The target is a YopX protein domain-containing protein from Thalassavirus, and the sequence shown may be only one domain of it. The binder is an antibody Fv, a heavy-chain variable domain paired with a light-chain one, with residues numbered sequentially along each chain.

Target sequence: MKNFECVITSTQPDKYGNVITKEALEKFVGQSKHVYNSFDFSKPPVGMVQHTEIKGDMLIGRGTICDEFLEINDAFFVAPSFLIIKEGEENGHSVYEELEVMDYGLVLDHSDECATPIKEIK

The site combines strand residues (G17, N18, P80 to F82, I84, E87, E89, H93, S94, Y96) with loop residues (Q12 to Y16, S38, F39, N91, G92, D109, S111 to C114). It is chemically mixed: K15 is basic, E87, E89, D109, D112 and E113 are acidic, and Y16, F39, F82 and I84 offer hydrophobic surface. Every structure and every binding outcome described here is inferred by computation; none has been observed in an experiment.

Starting design: VH: EVQLVQSGAEVKKPGASVKVSCKASGFTVTSYYIHWVRQRPGQGLEWIGWIYARRGRTMFDPKFQGKARITVDASISTAYLELSRLRSDDTAVYYCSRGLSNYWGQGTLVTVSS VL: AVVMTQTPLSLPVTLGQPASISCKSSQSLPVTGGGGDLNWFQQRPGQSPKRLIYLVSNRASGVPDRFSGSGSGTDFTLKISRVEAEDLGVYYCWQGQNDPVTFGQGTKLEIK

Backbone model:
Amino acid sequence: MKNFECVITSTQPDKYGNVITKEALEKFVGQSKHVYNSFDFSKPPVGMVQHTEIKGDMLIGRGTICDEFLEINDAFFVAPSFLIIKEGEENGHSVYEELEVMDYGLVLDHSDECATPIKEIK
Amino acid sequence: EVQLVQSGAEVKKPGASVKVSCKASGFTVTSYYIHWVRQRPGQGLEWIGWIYARRGRTMFDPKFQGKARITVDASISTAYLELSRLRSDDTAVYYCSRGLSNYWGQGTLVTVSS
Amino acid sequence: AVVMTQTPLSLPVTLGQPASISCKSSQSLPVTGGGGDLNWFQQRPGQSPKRLIYLVSNRASGVPDRFSGSGSGTDFTLKISRVEAEDLGVYYCWQGQNDPVTFGQGTKLEIK
């Protein structure tokens, strides 16, 4: 297990026009959740997001991940999994106003262009 | 109100190119992904690609790589799909969409015939 | 690319009766909350496609509660509890978790 950091997601519209509000994004702060390879919840987690903070419009995550995902495949992203509790429609797109944080996935394709690949820290 | 208004029908010969426009109103066109989707006569939907102009990014289905080009002119709030080397099986209705949501252009029929 | 396979491709129904459409993906499509999760479009005759179901089971704004989506893994279902005349058209499942975006072939819902 090695330490990583990345931008997990943001308040920018994703590929499909969905927006997470700043208020909804704050629900991710202070929660520790597992990371699952390709969101395959039927298999053991490959890491954990242990610390989260918001910087501007971005959710920053730090935690631990299996070594191979930092050494062999440097294009991996951490993406959130969540339940939509409350949503609205503003400026013609879906707006997630309240979420329940589930877990994270380790993915090669992220729907938020502001997300960054995991980078080793320490 | 969000609207996407596309250019009119086109008739082309094989080997030609076509450029379809998609004028956006009610939102900032560079701040959203604009997708292009086609529908050949009697067939289903085919995704062509998207543009996210704020970051200068595009993505295409491999079938359209090198055949399709997607651009945005932010000064007139308009996205474009350009198709080159047209063949008869490129005959279809072409749609623009904001994020594959509820906001779609009305479609543009492109007919390719000899 | 992820292949989406719909059955049936043509679904004749009687008004007031239920309808069910199957969608199978060539690889697992987990529920993440993201917009690329398993989706359904409705395309009425002569119209552009419209968002019907997102996140496997969530109805888009303005979609009647007679529509429901369900499923997990590779197997997904769209159900209409009572078909009404305005439900005529073609229904597509699609995924955007994995580029490129891929659609099922479509299921044409038509009145007997």
């Amino acid at each position: 297990m090695k330490n990583f950091e990345c931008v997990i997601t943001s308040t920018q519209p994703d590929k499909y026009g969905n927006v997470i509000t700043k208020e909804a994004l704050e629900k991710f702060v202070g929660q520790s959740k597992h990371v699952y390879n390709s969101f395959d919840f039927s298999k053991p987690p490959v890491g954990m997001v242990q610390h989260t903070e918001i910087k501007g419009d971005m959710l920053i995550g730090r935690g631990t991940i299996c070594d191979e995902f930092l050494e062999i495949n440097d294009a991996f992203f951490v993406a959130p999994s969540f339940l939509i509790i409350k949503e609205g429609e503003e400026n013609g797109h879906s707006v997630y106003e309240e979420l329940e944080v589930m877990d994270y996935g380790l993915v090669l394709d992220h729907s938020d262009e502001c997300a960054t690949p995991i980078k080793e820290i320490k | 109100e969000v609207q996407l208004v596309q250019s009119g029908a086109e008739v082309k010969k094989p080997g030609a190119s076509v450029k379809v426009s998609c004028k956006a109103s009610g939102f900032t066109v560079t701040s959203y992904y604009i997708h292009w989707v086609r529908q050949r006569p009697g067939q289903g939907l085919e995704w062509i690609g998207w543009i996210y102009a704020r970051r200068g990014r595009t993505m295409f289905d491999p079938k359209f790589q090198g055949k399709a080009r997607i651009t945005v002119d932010a000064s007139i709030s308009t996205a474009y799909l350009e198709l080159s080397r047209l063949r008869s099986d490129d005959t279809a209705v072409y749609y623009c969409s904001r994020g594959l949501s509820n906001y779609w252009g009305q479609g543009t029929l492109v007919t390719v015939s000899s | 690319a992820v292949v989406m396979t719909q059955t049936p491709l043509s679904l004749p129904v009687t008004l007031g009766q239920p309808a069910s459409i199957s969608c199978k993906s060539s690889q697992s499509l987990p529920v993440t909350g993201g917009g690329g999760d398993l989706n359904w479009f409705q395309q009425r005759p002569g119209q552009s496609p419209k968002r019907l179901i997102y996140l496997v089971s969530n109805r888009a704004s303005g979609v009647p509660d007679r529509f429901s989506g369900s499923g997990s893994g590779t197997d997904f279902t769209l159900k209409i509890s009572r078909v009404e005349a305005e439900d005529l058209g073609v229904y597509y499942c699609w995924q955007g978790q994995n580029d490129p975006v891929t659609f099922g072939q479509g299921t044409k819902l038509e009145i007997k």

In the starting model, the heavy-chain covers the K15, H93 and E113 region, while the light-chain reaches F39, I84 and E87. Both chains touch Y16. This design is the first baseline.

The first variant carries two heavy-chain replacements, W50L in CDR-H2 and L100V in CDR-H3. In the baseline, W50 lies against target K15 and L100 against target Y16. The variant scores far below the baseline in the computation, so the baseline stands. Neither new side chain is placed with confidence. Both are smaller than the originals, and lost contact area is a plausible reason, though the two effects cannot be separated.

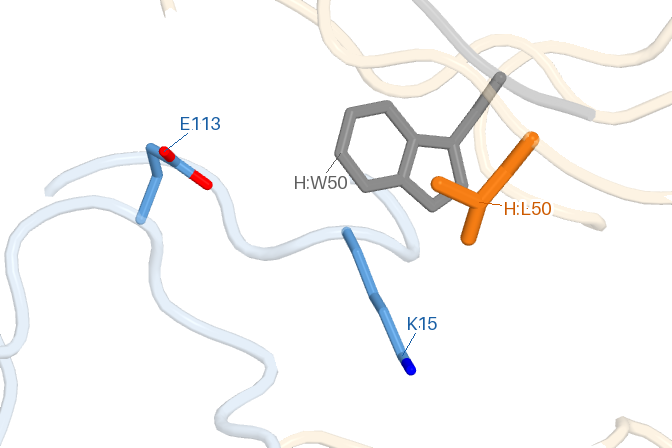
Heavy-chain W50L near target residues K15 and E113, with the old side chain in gray, the new one in orange and the target in blue. In every panel, a dashed line is a polar contact in that particular model; the text goes by what most predictions agree on, which may be fewer bonds.

The next variant makes one heavy-chain replacement, Y32D in CDR-H1. Y32 rests against target P13 and H93. By the model, the variant is about as likely to bind as the baseline, which is kept. D32 still contacts P13 and now hydrogen-bonds to H93. Elsewhere, light-chain R51 gains hydrogen bonds to N18 and the Y16 backbone, while light-chain T32 loses its backbone pairing with F82. Polar contact probably offsets the lost aromatic surface.

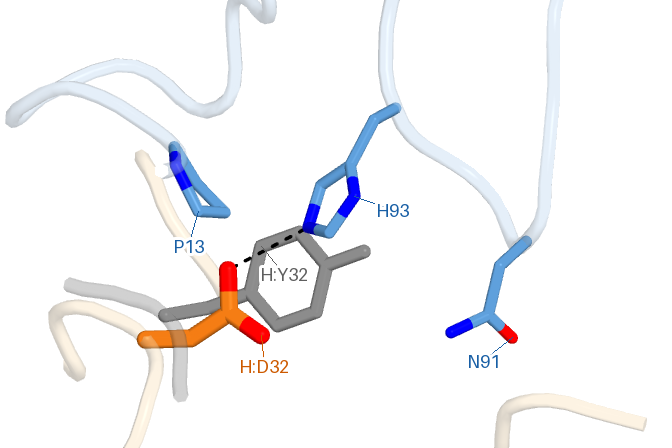
Heavy-chain Y32D near target residues P13, N91 and H93.

Heavy-chain R55Y in CDR-H2 is then combined with light-chain G35W in CDR-L1. Both original residues make only slight contact: R55 with target E113 and C114, G35 with D14, Y16 and N18. The pair is predicted to destabilize the complex strongly, and the baseline is unchanged. The model commits to no position for either aromatic side chain. The large tryptophan may crowd a spot that held only glycine, but this pair does not isolate it.

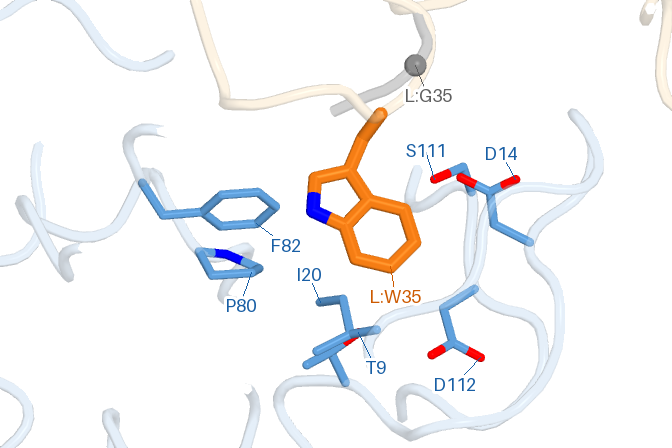
Light-chain G35W near target residues T9, D14, I20, P80, F82, S111 and D112.

Two heavy-chain replacements come next, Y33P in CDR-H1 and W50Y in CDR-H2. Y33 lies against target D14, K15 and E113, and W50 covers K15. In silico, this variant underperforms the baseline by a wide margin and is not carried forward. Its new contacts cannot be read reliably. Proline removes an aromatic ring, and tyrosine is smaller than tryptophan, so reduced aromatic cover around K15 is a reasonable inference for the pair.

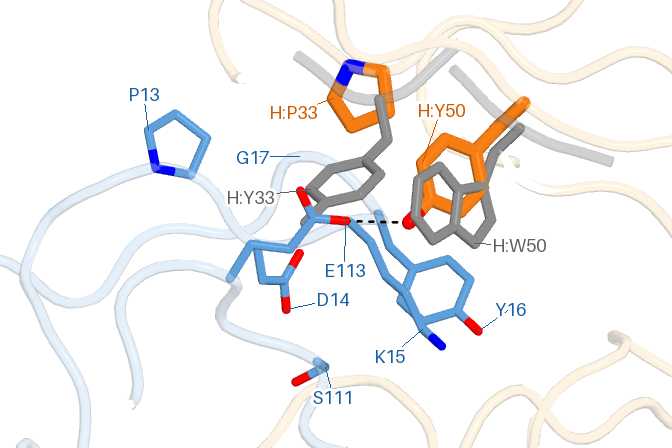
Heavy-chain Y33P and W50Y near target residues D14, K15, E113 and their neighbors P13, Y16, G17 and S111.

Heavy-chain G99E is tested alone. G99, in CDR-H3, sits close to target K15, Y16 and G17 but makes little contact. The replacement is computed to be highly unfavorable, and the baseline remains. E99 has no dependable modelled position. Its charge could in principle suit K15, so the likelier problem is bulk where glycine had no side chain.

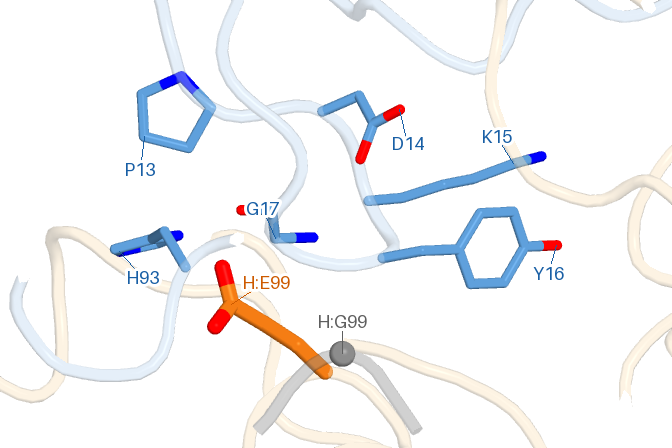
Heavy-chain G99E near target residues P13, D14, K15, Y16, G17 and H93.

Another variant joins heavy-chain Y103F in CDR-H3 with light-chain D99N in CDR-L3. Y103 contacts target G92 and hydrogen-bonds to its backbone. D99 forms a salt bridge with K15, although it also lies near the like-charged D109. The variant scores far below the baseline by computation and is set aside. Neither new residue is confidently placed. Phenylalanine lacks tyrosine's hydroxyl and asparagine lacks aspartate's charge, so either loss could contribute.

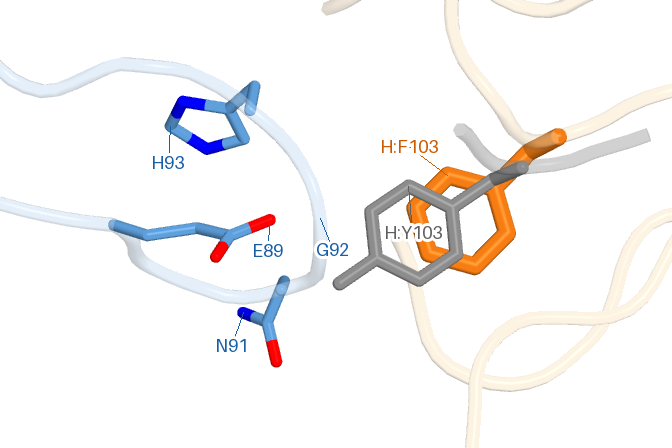
Heavy-chain Y103F near target residues E89, N91, G92 and H93.

In CDR-L1, light-chain V31P is paired with T32Y. V31 only grazes target S81, whereas T32 contacts F39 and pairs backbone to backbone with F82. This variant is less likely to bind than the baseline, by the model, and the baseline holds. The loss is plain rather than extreme. With both new side chains poorly resolved, one can only infer that the larger tyrosine or the rigid proline disturbs this close-fitting stretch.

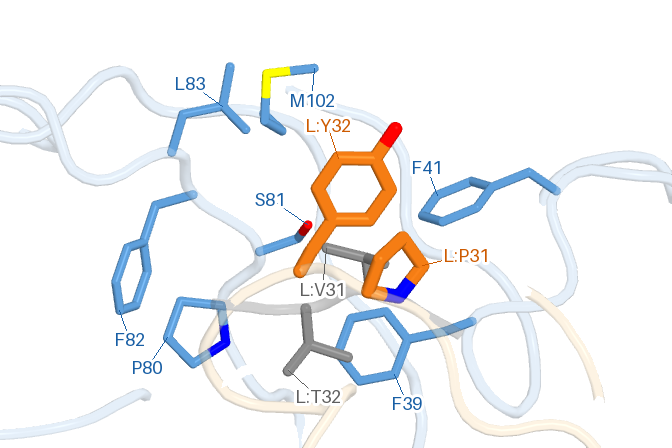
Light-chain V31P and T32Y near target residues F39, F41, P80, S81, F82, L83 and M102.

Light-chain T32Y appears again, now with G35M, also in CDR-L1. The old contacts are those already described: T32 with target F39 and F82, and G35 lightly with D14, Y16 and N18. The combination is predicted to destabilize the complex severely, leaving the baseline in place. No trustworthy contacts emerge for Y32 or M35. Both replacements add bulk, which may be poorly accommodated here, but their shares remain unknown.

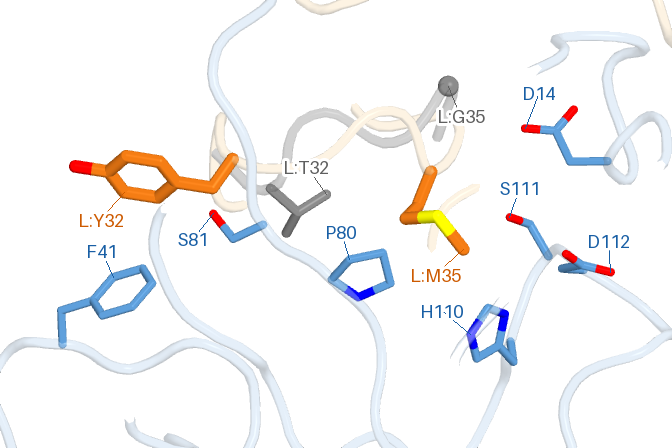
Light-chain T32Y and G35M near target residues D14, F41, P80, S81, H110, S111 and D112.

Two light-chain replacements follow, Y54K in the framework and N58R in CDR-L2. Y54 contacts target E87 and hydrogen-bonds to it; N58 has no steady target contact. Together they are computed to be favorable, and this variant becomes the baseline. K54 forms a salt bridge with E87 and a hydrogen bond to Y96, while R58 also pairs with E87 and lies against I84. Two basic groups near an acidic residue offer a simple explanation, despite the loss of T32's backbone pairing with F82 and R51's hydrogen bond to S94.

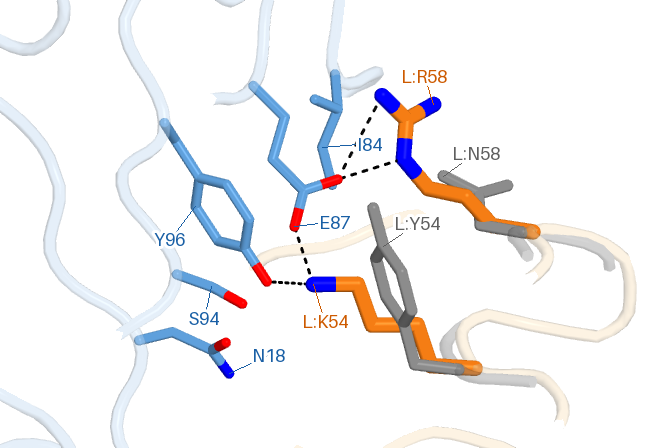
Light-chain Y54K and N58R near target residues N18, I84, E87, S94 and Y96.

On this baseline, heavy-chain R54F in CDR-H2 is combined with L100A in CDR-H3. R54 hydrogen-bonds to target Q12, and L100 lies against Y16. The variant underperforms its parent in silico by a large margin, so the baseline keeps R54 and L100. The new side chains lack a confident placement. Phenylalanine cannot replace arginine's hydrogen bond, and alanine offers less surface than leucine; either change, or both, may matter.

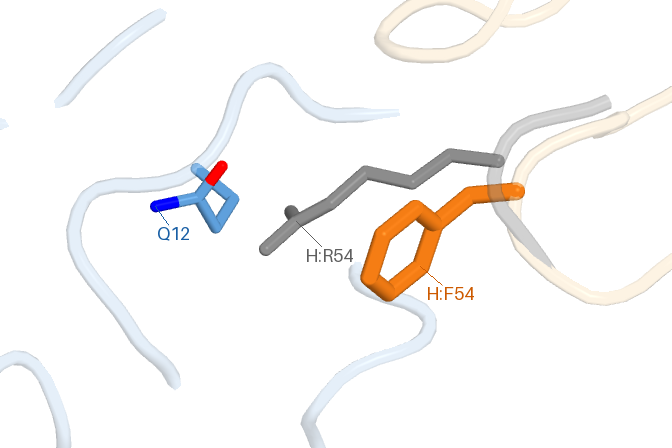
Heavy-chain R54F near target residue Q12, with the variant laid onto the earlier design's pose.

Heavy-chain R55I is a single replacement in CDR-H2. In the current baseline, R55 lies against target E113 and C114. The variant scores neither clearly above nor clearly below the baseline in the computation, and R55 is retained. I55 still contacts E113. W50 gains contact with E113 as R57 loses its packing there, so the rearrangement may balance out. Arginine's charge does not appear essential at position 55.

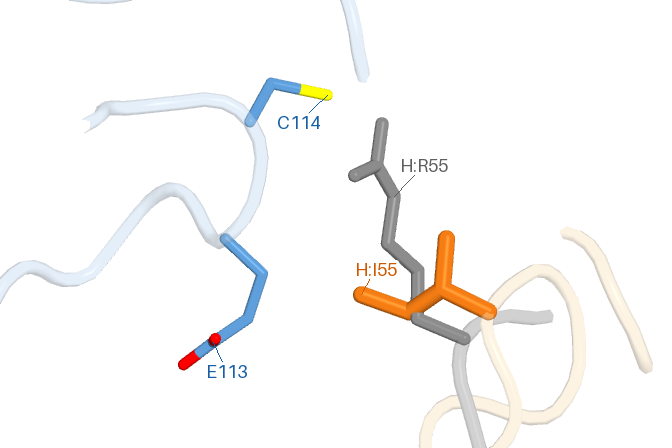
Heavy-chain R55I near target residues E113 and C114.

Heavy-chain G99L in CDR-H3 is joined by light-chain N98D in CDR-L3. G99 skims target K15, Y16 and G17, and N98 lightly touches D109. The result is far less likely to bind, according to the model, and the baseline does not change. Neither replacement has a firm modelled position. Leucine again adds bulk at G99, as E99 does, while D98 puts a negative charge near acidic D109. Both are possible causes.

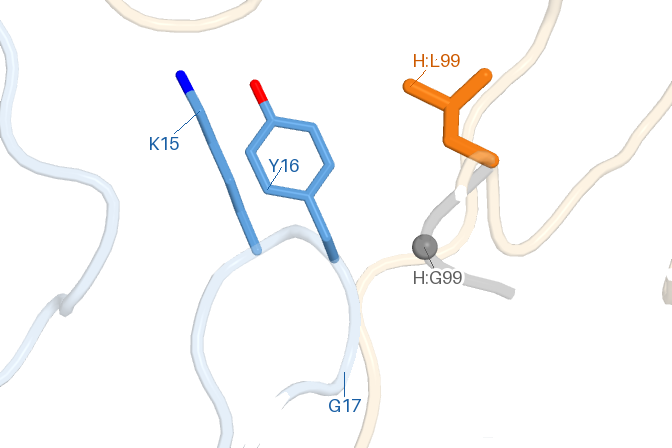
Heavy-chain G99L near target residues K15, Y16 and G17.

The following variant pairs heavy-chain Y103S with light-chain Q97R, both in CDR3 loops. Y103 now hydrogen-bonds to target E89 and contacts G92; Q97 lies against F39. The pair is predicted to stabilize the complex and becomes the baseline. S103 merely brushes N91, while R97 keeps the contact with F39. T32 regains its backbone pairing with F82, but heavy-chain R98 loses a hydrogen bond to the G92 backbone and K54 loses one to Y96. These contacts do not clearly explain the gain, and neither replacement can claim it.

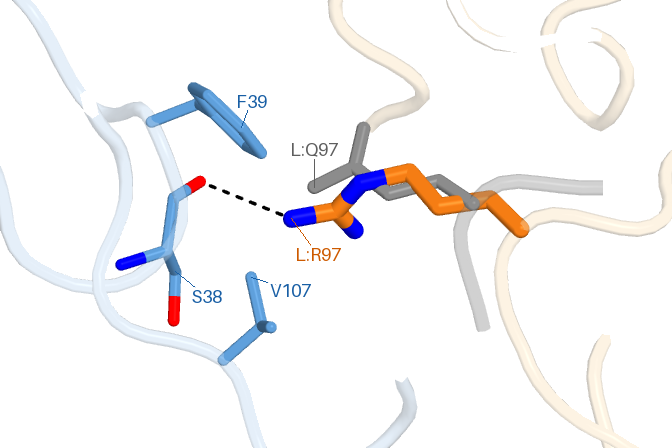
Light-chain Q97R near target residues S38, F39 and V107.

Heavy-chain N102G in CDR-H3 and light-chain G96R in CDR-L3 are introduced together. N102 has slight contact with target G92, while the backbone of G96 hydrogen-bonds to Y16. This variant is predicted to be much less stable in complex, so it is dropped. The model does not settle on contacts for either new residue. A long, charged arginine in place of glycine may disturb the contact with Y16, but N102G could also contribute.

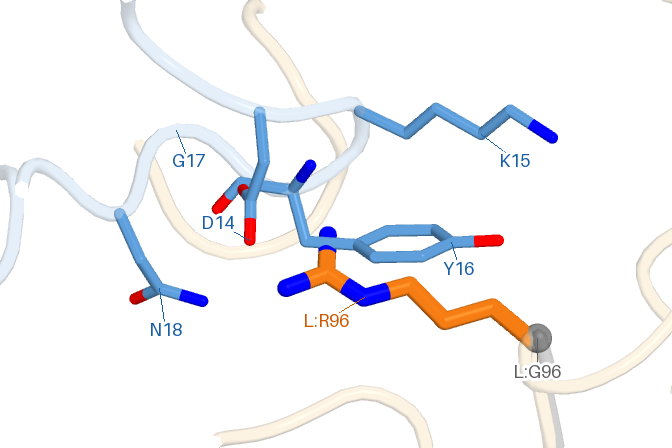
Light-chain G96R near target residues D14, K15, Y16, G17 and N18, with the variant laid onto the earlier design's pose.

Heavy-chain Y32D returns alone, this time on a baseline carrying light-chain K54, R58 and R97 and heavy-chain S103. Y32 again lies against target P13 and H93. The variant outperforms the baseline in silico by a large margin and replaces it. D32 hydrogen-bonds to H93 but no longer contacts P13. The G26 backbone gains a hydrogen bond to N91, and Y33 and W50 contact E113, though Y33 loses a hydrogen bond there. Polar pairing with H93 probably helps, but it also formed in the earlier, neutral test, so the size of this gain seems to depend on the surrounding changes.

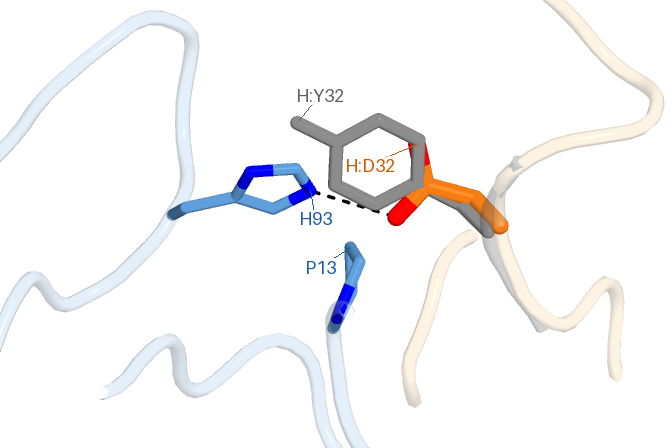
Heavy-chain Y32D near target residues P13 and H93.

Two CDR-H1 replacements, heavy-chain D32T and H35I, are made on that design. D32 hydrogen-bonds to target H93; H35 hydrogen-bonds to the K15 backbone and lies against Y16. The variant is computed to be unfavorable, and the baseline is retained. T32 has no steady target contact, and I35 touches K15 and Y16 only lightly. The G26 bond to N91 also disappears. Loss of polar contacts is a likely reason, shared between two changes that cannot be ranked.

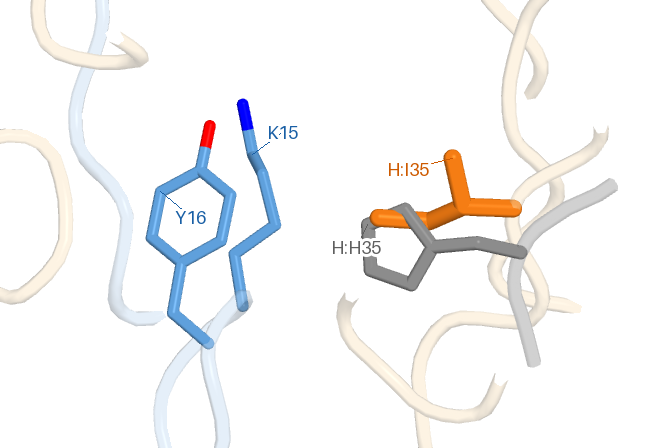
Heavy-chain H35I near target residues K15 and Y16.

The best design overall is therefore the one with heavy-chain Y32D and Y103S and light-chain Y54K, N58R and Q97R. It scores far above the starting design by computation, and its interface is modelled with confidence.

Final design: VH: EVQLVQSGAEVKKPGASVKVSCKASGFTVTSDYIHWVRQRPGQGLEWIGWIYARRGRTMFDPKFQGKARITVDASISTAYLELSRLRSDDTAVYYCSRGLSNSWGQGTLVTVSS VL: AVVMTQTPLSLPVTLGQPASISCKSSQSLPVTGGGGDLNWFQQRPGQSPKRLIKLVSRRASGVPDRFSGSGSGTDFTLKISRVEAEDLGVYYCWQGRNDPVTFGQGTKLEIK

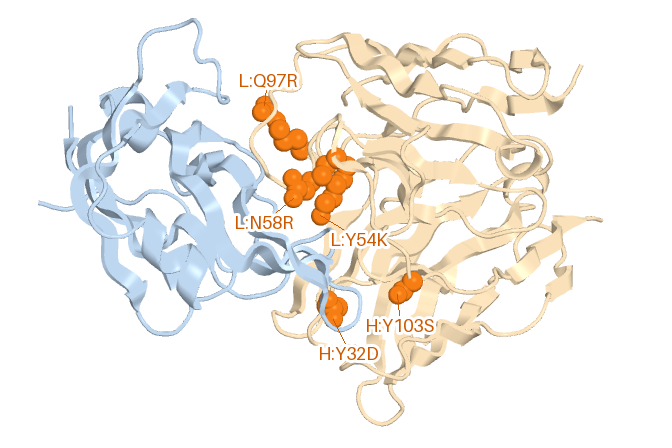
The whole final complex, with the target in pale blue, the binder in pale orange and the side chains that differ from the start shown as orange spheres.

For this target, the predictions favor a binder that matches charge at the edges and fits closely around K15 and Y16. Near E87, basic side chains at light-chain 54 and 58 look useful, though they were tested only together. Near H93, a hydrogen-bonding acid at heavy-chain 32 is favored in the later background and neutral in the first.

Around K15 and E113, the model favors keeping aromatic Y33 and W50; every replacement tried there loses, but always in a pair. H35, L100 and light-chain D99 also deserve caution, with the same doubt. Heavy-chain 55 is more permissive, since isoleucine alone is neutral.

Small residues matter where the chains fit tightly. Heavy-chain G99 has the clearest support, because glutamate alone is strongly unfavorable and leucine also fails in a pair. Bulk at light-chain T32, G35 or G96 is best avoided, although none of these was tested alone. Heavy-chain 103 does not need an aromatic residue: serine is acceptable alongside light-chain R97, but which of the two helps remains open.